Designing a minibinder for a wheat MLLE-like domain

The starting design is a 93-residue minibinder that rests its first and third helices against a mostly helical site on an MLLE-like domain-containing protein from Triticum (wheat). Every structure and binding effect described here is computed, not measured.

Target sequence: MEDDPRQKFKEKAIDELSRLGFTGTEIVNAASIFAKAPEEMHMMLALPQNLRREYVKKTLGKLNSCTIILF

Starting binder sequence: SDRDDQTRVGLLAALILFKSLEAIPEDVPDRERRRRIYRELRRRFRRDVRELERIRRRARRRGRDELADYVRFLIELIVDQFEEAAEEFLNAN

Structure prediction before any mutation:
């Protein structure tokens, strides 16, 4: 029998976002980021559980930051 | 509760989007092949979105308007993100 470990890992990441208390909107946005940058997903799951929520918050904030840094 | 149901539909929407974005190939130089792939990916995505539409309609019928509005918002969100990515694929190269 062959499980697809990549599919299981992705489902684990999405389930973890729900367990961490993120809203459905935040989960959708994180899923978009993780699909494009799987290393972010792997990092979140590699962190101790008590650090994962803050990591995801930082990850979600990166794409909304059109900041003064760009000038 | 409504909060739990919103999380549940968010999970479903996220899984639909994740699956659909992953299905987009990275490097397809033939333009006509890209167009065929784009149409098929969009067809599959819209099929999956119908499940969310059914949930939205059921919520409406039961008088749960806040949940129905939230599901409509989630549909719009994943449609926007999928179509942006799929159009980038179609127009690449």
């Amino acid at each position: 029998m062959e499980d697809d470990p990549r599919q299981k890992f992705k489902e684990k990441a999405i389930d973890e976002l729900s367990r961490l208390g993120f809203t459905g909107t935040e989960i959708v946005n994180a899923a978009s980021i993780f699909a494009k940058a799987p290393e972010e997903m792997h990092m979140m799951l590699a962190l101790p559980q008590n650090l994962r929520r803050e990591y995801v918050k930082k990850t979600l904030g990166k794409l909304n930051s059109c900041t003064i840094i760009l000038f | 509760s409504d909060r739990d149901d919103q999380t549940r539909v968010g999970l479903l929407a996220a899984l639909i989007l994740f699956k659909s974005l992953e299905a987009i190939p990275e490097d397809v130089p033939d333009r006509e092949r890209r167009r065929r792939i784009y149409r098929e990916l969009r067809r599959r995505f819209r099929r999956d979105v119908r499940e969310l539409e059914r949930i939205r309609r059921r919520a409406r019928r039961r008088g749960r308007d806040e949940l129905a509005d939230y599901v409509r918002f989630l549909i719009e969100l994943i449609v926007d993100q999928f179509e942006e990515a799929a159009e980038e694929f179609l127009n690449a190269n």

On binder helix 1, Leu11, Ala14, Leu15, Leu17, Phe18, Leu21 and Glu22 cover a largely nonpolar target surface that includes Ile14, Ile27, Val28 and Ala35. Helix 3 lays Phe73, Leu77 and Ile78 against target Thr25 and Val28, and makes hydrogen bonds through Tyr70 and Gln81. Each round mutates the template, meaning the best binder so far, and is judged against it.

1. Leu15 packs against target Ile14. Is there any predicted binding benefit from Leu15 to Arg? Yes, a clear one. Arginine keeps that packing and adds a salt bridge to target Asp15, probably because its long stem can cover a nonpolar neighbour while its charged tip reaches the acid. Arg15 joins the template.

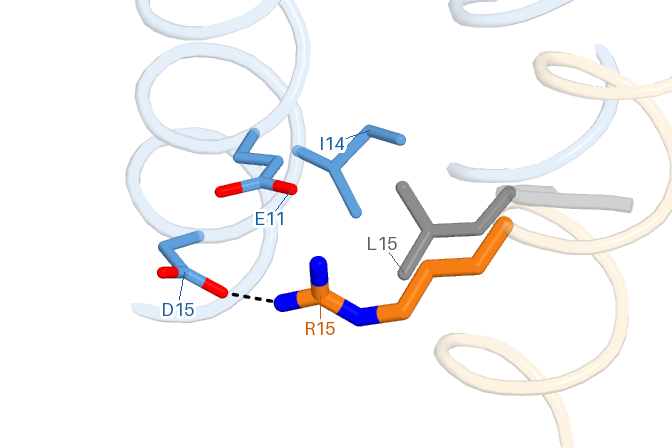
Leu15 to Arg beside target Glu11, Ile14 and Asp15, with the old side chain gray, the new one orange and target residues blue. The close-ups each come from a single predicted structure, whose polar contacts are dashed; the text goes by what most predictions agree on, which may be fewer bonds.

2. Phe18 nestles among target Lys10, Ile14, Ala31, Phe34, Ala35 and Met41. Determine whether predicted binding rises after Phe18 to Met. No, it stays about flat. Methionine loses target Ala35 and Met41 but keeps the rest, suggesting that a flexible nonpolar chain can stand in for the ring. The template keeps Phe18.

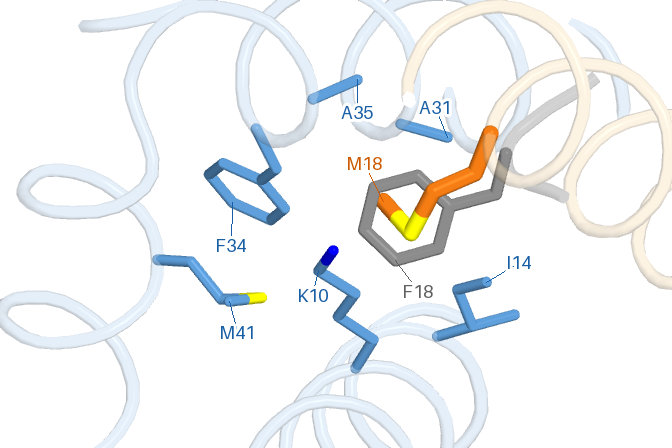
Phe18 to Met among target Lys10, Ile14, Ala31, Phe34, Ala35 and Met41.

3. Thr7 grazes target Ser18, Ile78 packs on target Val28, and Ala85 has no steady contact. How is predicted binding affected by Thr7 to Val, Ile78 to Val and Ala85 to Asp together? Positively. Val7 brushes target Ser18, Phe22, Gly24 and Ile27, Val78 still meets target Val28, and Asp85 forms a salt bridge with target Lys36. The charge pair is a plausible contributor, but no mutation can be credited alone. All three enter the template.

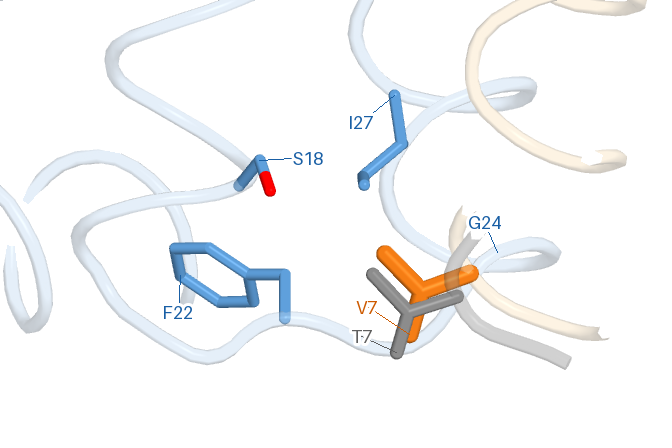
Thr7 to Val near target Ser18, Phe22, Gly24 and Ile27.

4. Arg15 touches target Ile14 and Asp15, Leu21 lies on target Ser32 and Ala35, and Leu77 on target Val28. Would you expect Arg15 to Lys, Leu21 to Phe and Leu77 to Trp to destabilise the complex? Yes, it is likely destabilised severely. The binder no longer has a reliable modelled placement. The new rings may crowd the interface, though the cause cannot be separated out. The template stands.

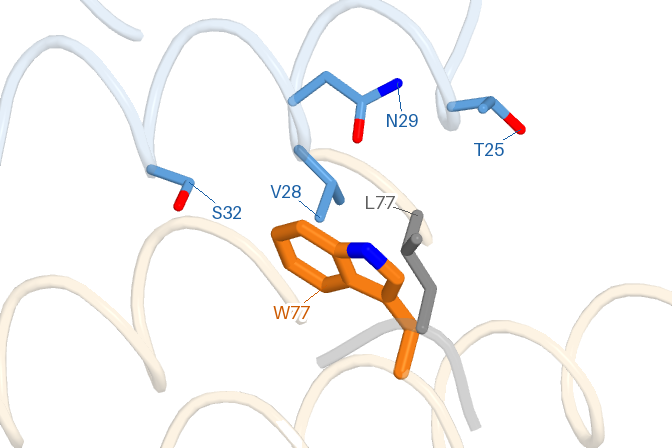
Leu77 to Trp near target Thr25, Val28, Asn29 and Ser32.

5. Tyr70 hydrogen-bonds to target Thr25 and to the backbone of target Gly24 and Thr25. Does Tyr70 to Ala bring any predicted benefit? None; it is a major liability, leaving no dependable docked structure. Alanine has neither the reach nor the hydroxyl for those bonds, which suggests that tyrosine anchors this end of the interface. Tyr70 stays.

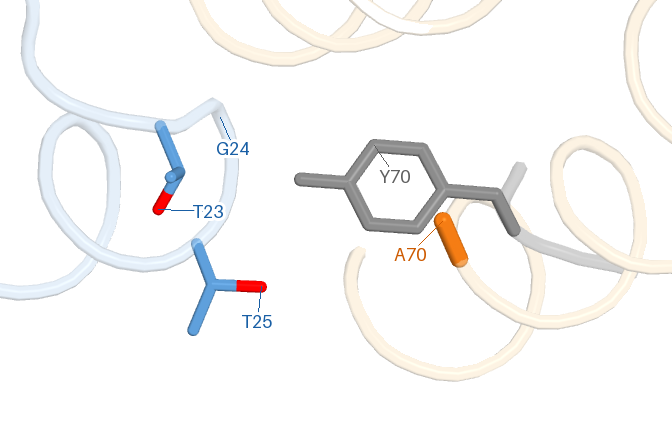
Tyr70 to Ala beside target Thr23, Gly24 and Thr25.

6. Glu88, on helix 3, makes no lasting contact with the target. Determine whether predicted binding rises after Glu88 to Ala. No, it is essentially level. Alanine makes no steady contact either, so the position probably lies outside the interface. The mutation is not kept.

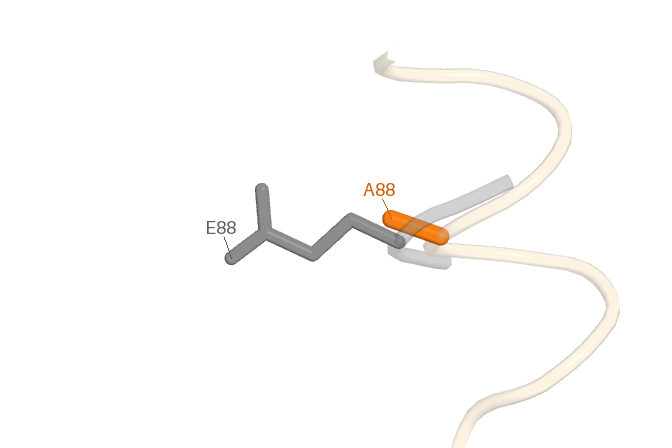
Glu88 to Ala, with no target residue close enough to be drawn.

7. Ala13 only just reaches target Val28. How is predicted binding affected by Ala13 to Tyr? Negatively. Tyrosine packs on target Val28 and Ala31 and hydrogen-bonds to target Ser32, but the binder shifts. Although binder Lys19 gains a salt bridge to target Glu11, binder Leu11 loses target Ile14, and binder Ala14 loses target Ile27 and Val28. The ring seems to displace a better fit, and Ala13 stays.

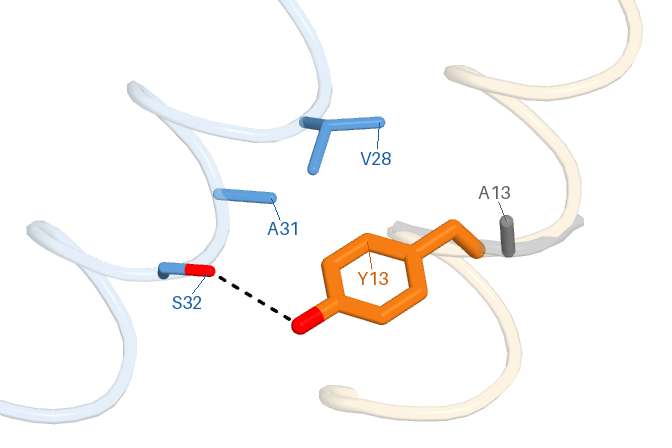
Ala13 to Tyr near target Val28, Ala31 and Ser32.

8. In the template, Leu11 packs on target Ile14, Ser18 and Ile27. Would you expect Leu11 to Met to destabilise the complex? No, it is likely stabilised, and greatly. Methionine keeps target Ile14 and Ser18, and binder Ala14 now reaches target Ile14 too. However, binder Phe18 loses that residue and Asp85 packs less against target Lys36. These contacts do not readily explain so large a gain; an unbranched chain may let the helix settle better. Met11 joins the template.

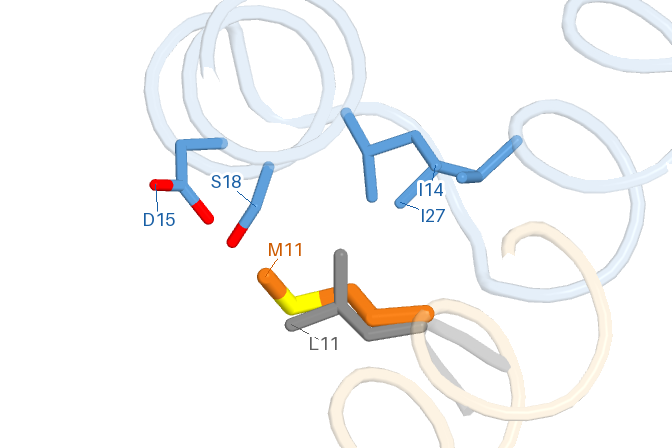
Leu11 to Met beside target Ile14, Asp15, Ser18 and Ile27.

9. Met11 rests on target Ile14 and Ser18. Is there any predicted benefit from Met11 to Lys? No benefit, no harm. Lysine, also long and unbranched, retains the packing and adds a salt bridge to target Asp15. The new pairing may only repay the cost of partly burying a charge. The template keeps Met11.

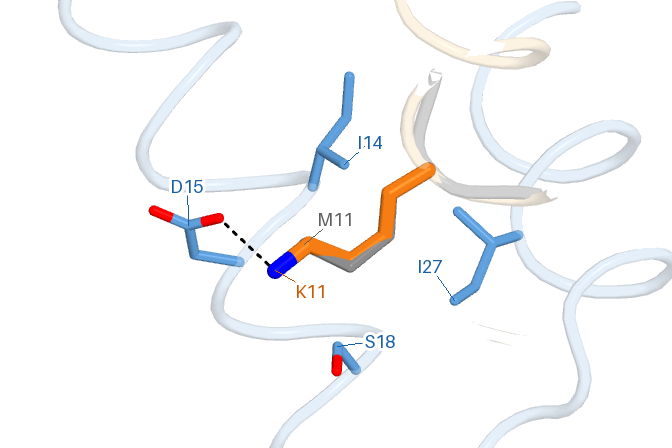
Met11 to Lys beside target Ile14, Asp15, Ser18 and Ile27.

10. Leu17 packs against target Ser32. Determine whether predicted binding rises after Leu17 to Tyr. No, it falls. Tyrosine extends to target Ala35, but binder Ala14 loses target Ile27 and Val28, and Phe18 trades target Met41 for Ile14. Binder Glu22 also comes near the like-charged target Asp4. The added bulk probably disturbs the seating of helix 1, and Leu17 stays.

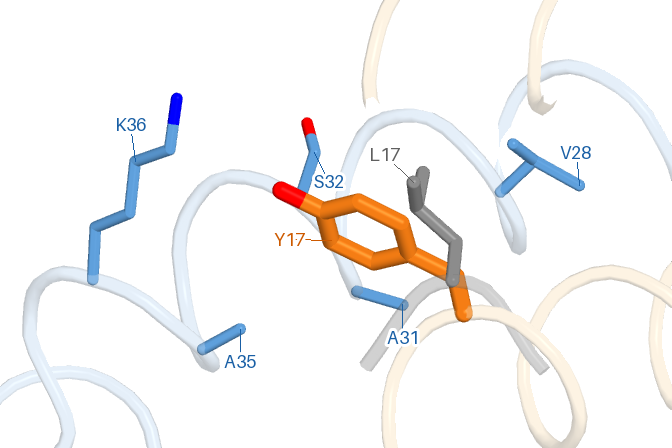
Leu17 to Tyr near target Val28, Ala31, Ser32, Ala35 and Lys36.

11. Met11 touches target Ile14 and Ser18, Leu21 covers target Ser32 and Ala35, and Tyr70 hydrogen-bonds to target Thr25. How is predicted binding affected by Met11 to Ile, Leu21 to Phe and Tyr70 to Phe? Very negatively. Ile11 keeps only target Ile14, Phe21 merely skims target Lys10 and Ala35, and Phe70 lies on target Gly24 and Thr25 without hydrogen bonds. Binder Ala14 again loses target Ile27 and Val28. The missing hydroxyl and altered packing could both matter, and the set is dropped.

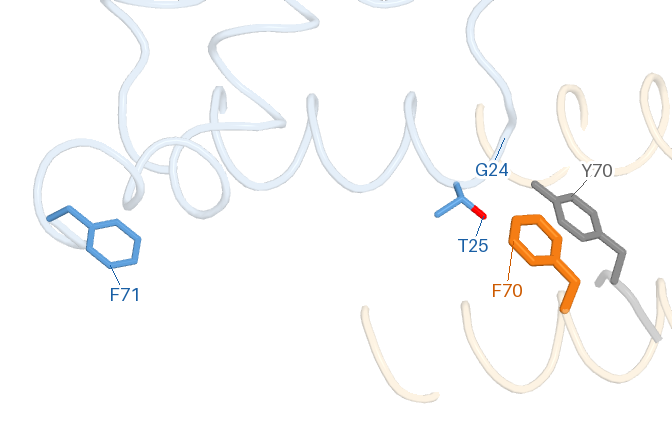
Tyr70 to Phe near target Gly24, Thr25 and Phe71.

12. Phe18 sits against target Lys10, Ala31, Phe34, Ala35 and Met41, while Arg50 and Ile55 on helix 2 have no steady target contact. Would you expect Phe18 to Met, Arg50 to Gln and Ile55 to Ala to destabilise the complex? No, its stability likely stays about the same. Met18 exchanges target Met41 for Ile14, the helix 2 positions remain uninvolved, and binder Arg3 gains a hydrogen bond to the backbone of target Gly21. As in round 2, methionine appears to fill the pocket adequately. The template is unchanged.

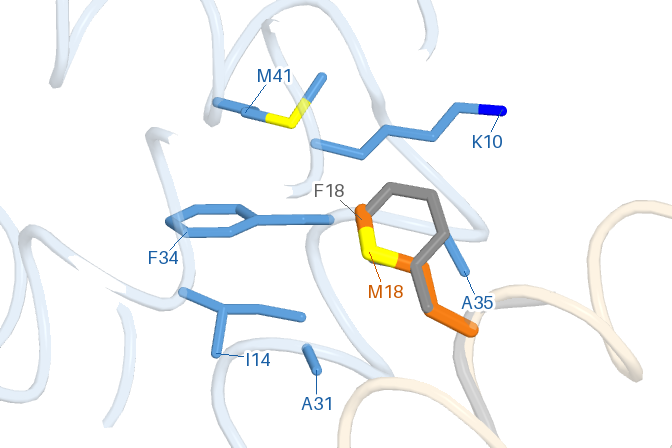
Phe18 to Met within target Lys10, Ile14, Ala31, Phe34, Ala35 and Met41.

13. Met11 packs on target Ile14 and Ser18, Glu22 forms a salt bridge with target Lys10, and Gln81 hydrogen-bonds to target Asn29 and Ser32. Any predicted benefit from Met11 to Phe, Glu22 to Trp and Gln81 to Leu? None; together they are a serious liability, and the binder's position becomes uncertain. Added bulk or the removal of polar partners could be responsible, but no single culprit can be named. None is kept.

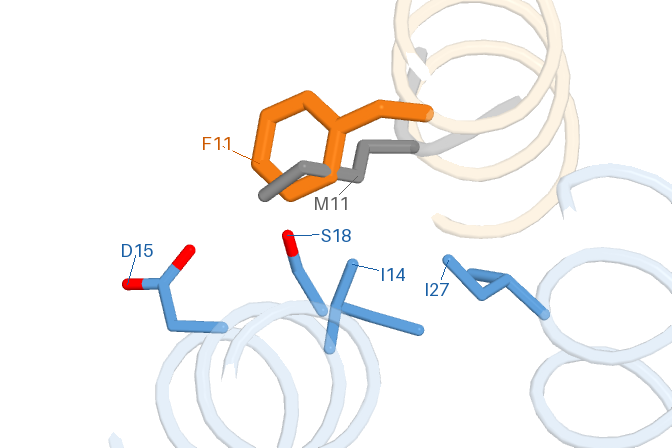
Met11 to Phe near target Ile14, Asp15, Ser18 and Ile27.

14. Glu22 pairs with target Lys10, Leu77 packs on target Val28, and Asp85 pairs with target Lys36. Determine whether predicted binding rises after Glu22 to Trp, Leu77 to Val and Asp85 to Gln. No, it falls. Trp22 lies on target Arg6, Ala35 and Pro38, Val77 only brushes target Val28 and Asn29, and Gln85 touches target Lys36 without a charge to offer. Lost salt bridges and thinner packing may share the blame. The template stands.

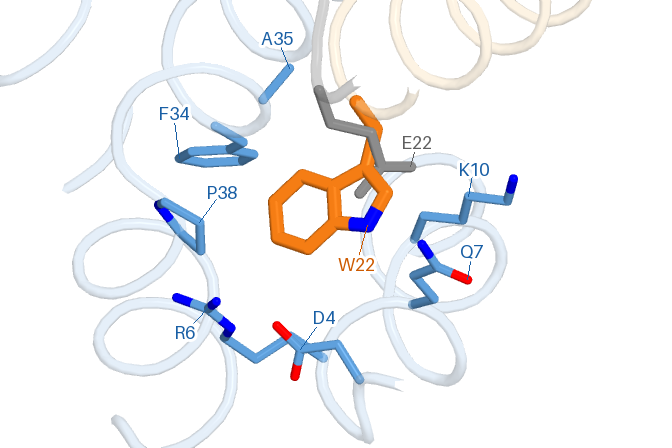
Glu22 to Trp near target Arg6, Lys10, Ala35 and Pro38.

15. Glu22 both packs on target Lys10 and forms a salt bridge with it. How is predicted binding affected by Glu22 to Gln? It isn't, really. Glutamine turns to target Ala35, packing on it and hydrogen-bonding to its backbone. The salt bridge thus appears replaceable, at least by another polar contact. The template keeps Glu22.

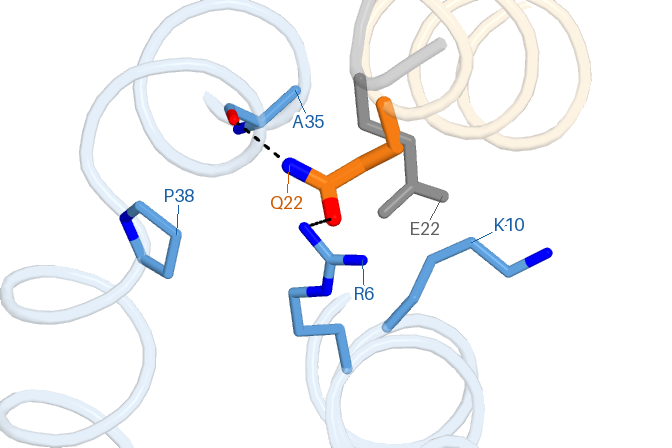
Glu22 to Gln near target Arg6, Lys10, Ala35 and Pro38.

16. Ala13 still sits just within reach of target Val28, in a template that now carries Met11. Would you expect Ala13 to Tyr to destabilise this complex? Yes, it is likely destabilised substantially. Tyrosine packs on target Val28 and hydrogen-bonds to target Ser32, but the binder moves again. Binder Ala14 loses target Ile27 and Val28, and Arg15 loses target Ile14. There seems to be too little room for the ring in either template, and Ala13 stays.

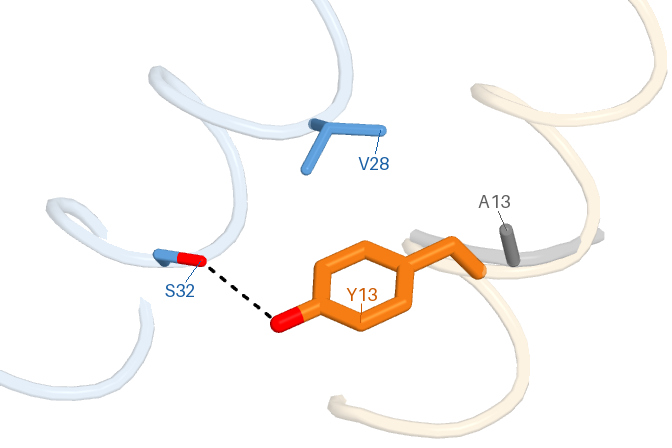
Ala13 to Tyr beside target Val28 and Ser32.

17. Val7 lightly touches the target around Ser18 and Ile27, Arg15 packs on target Ile14, and Phe18 occupies the pocket by target Phe34. Any predicted benefit from Val7 to Ala, Arg15 to Tyr and Phe18 to Leu? None; they are a large liability. Ala7 has no steady contact, Tyr15 packs on target Glu11 and Ile14 and hydrogen-bonds to target Gln7, and Leu18 loses target Ala31 and Met41. A less filled pocket and the loss of positive charge near target acids may both contribute. The set is dropped.

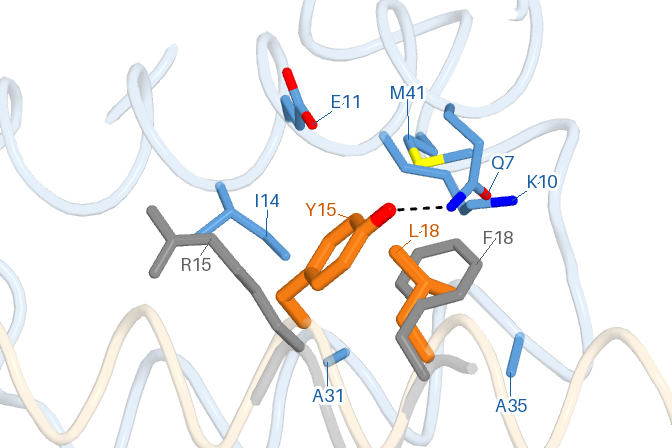
Phe18 to Leu and Arg15 to Tyr near target Gln7, Lys10, Glu11, Ile14, Ala31, Ala35 and Met41.

The best design overall is the template from round 8, carrying Thr7 to Val, Leu11 to Met, Leu15 to Arg, Ile78 to Val and Ala85 to Asp. It is predicted to bind far better than the starting design, with a confidently modelled interface. In that model Arg15 still packs on target Ile14, though its earlier salt bridge is absent.

Final binder sequence: SDRDDQVRVGMLAARILFKSLEAIPEDVPDRERRRRIYRELRRRFRRDVRELERIRRRARRRGRDELADYVRFLIELVVDQFEEDAEEFLNAN

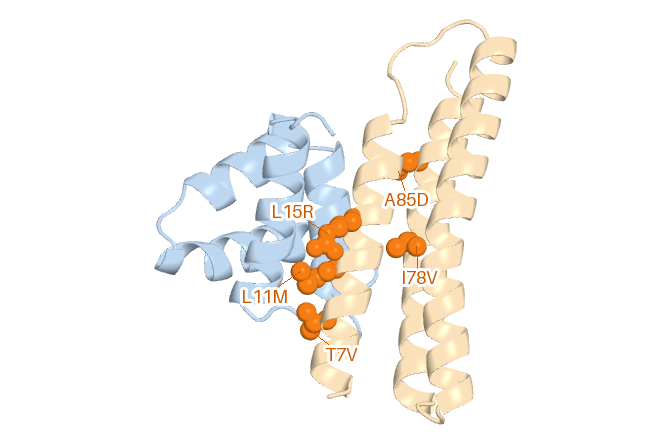
The whole final complex, with the target pale blue, the binder pale orange and side chains that differ from the start as orange spheres.

For this target, the predictions favor a closely seated helix 1. Binder position 11 suits a long, unbranched chain such as methionine or lysine against target Ile14 and Ser18, and position 15 prefers arginine to leucine. Position 18 takes phenylalanine or methionine in the pocket by target Phe34, while position 22 accepts glutamate or glutamine. Small Ala13 and Ala14 appear to let the helix lie near target Ile27 and Val28, and several poorer designs lose Ala14's contact there.

On helix 3, the predictions favor Tyr70, hydrogen-bonded to target Thr25. The best design also has Phe73 on target Thr25, Leu77 on target Val28, Gln81 bonded to target Asn29 and Ser32, and Asp85 paired with target Lys36, although none of these is tested alone. The predictions argue against alanine at binder position 70 and tyrosine at 13 or 17, and less conclusively against phenylalanine at 21. Extra contacts are unlikely to help when the side chain making them unseats its neighbours.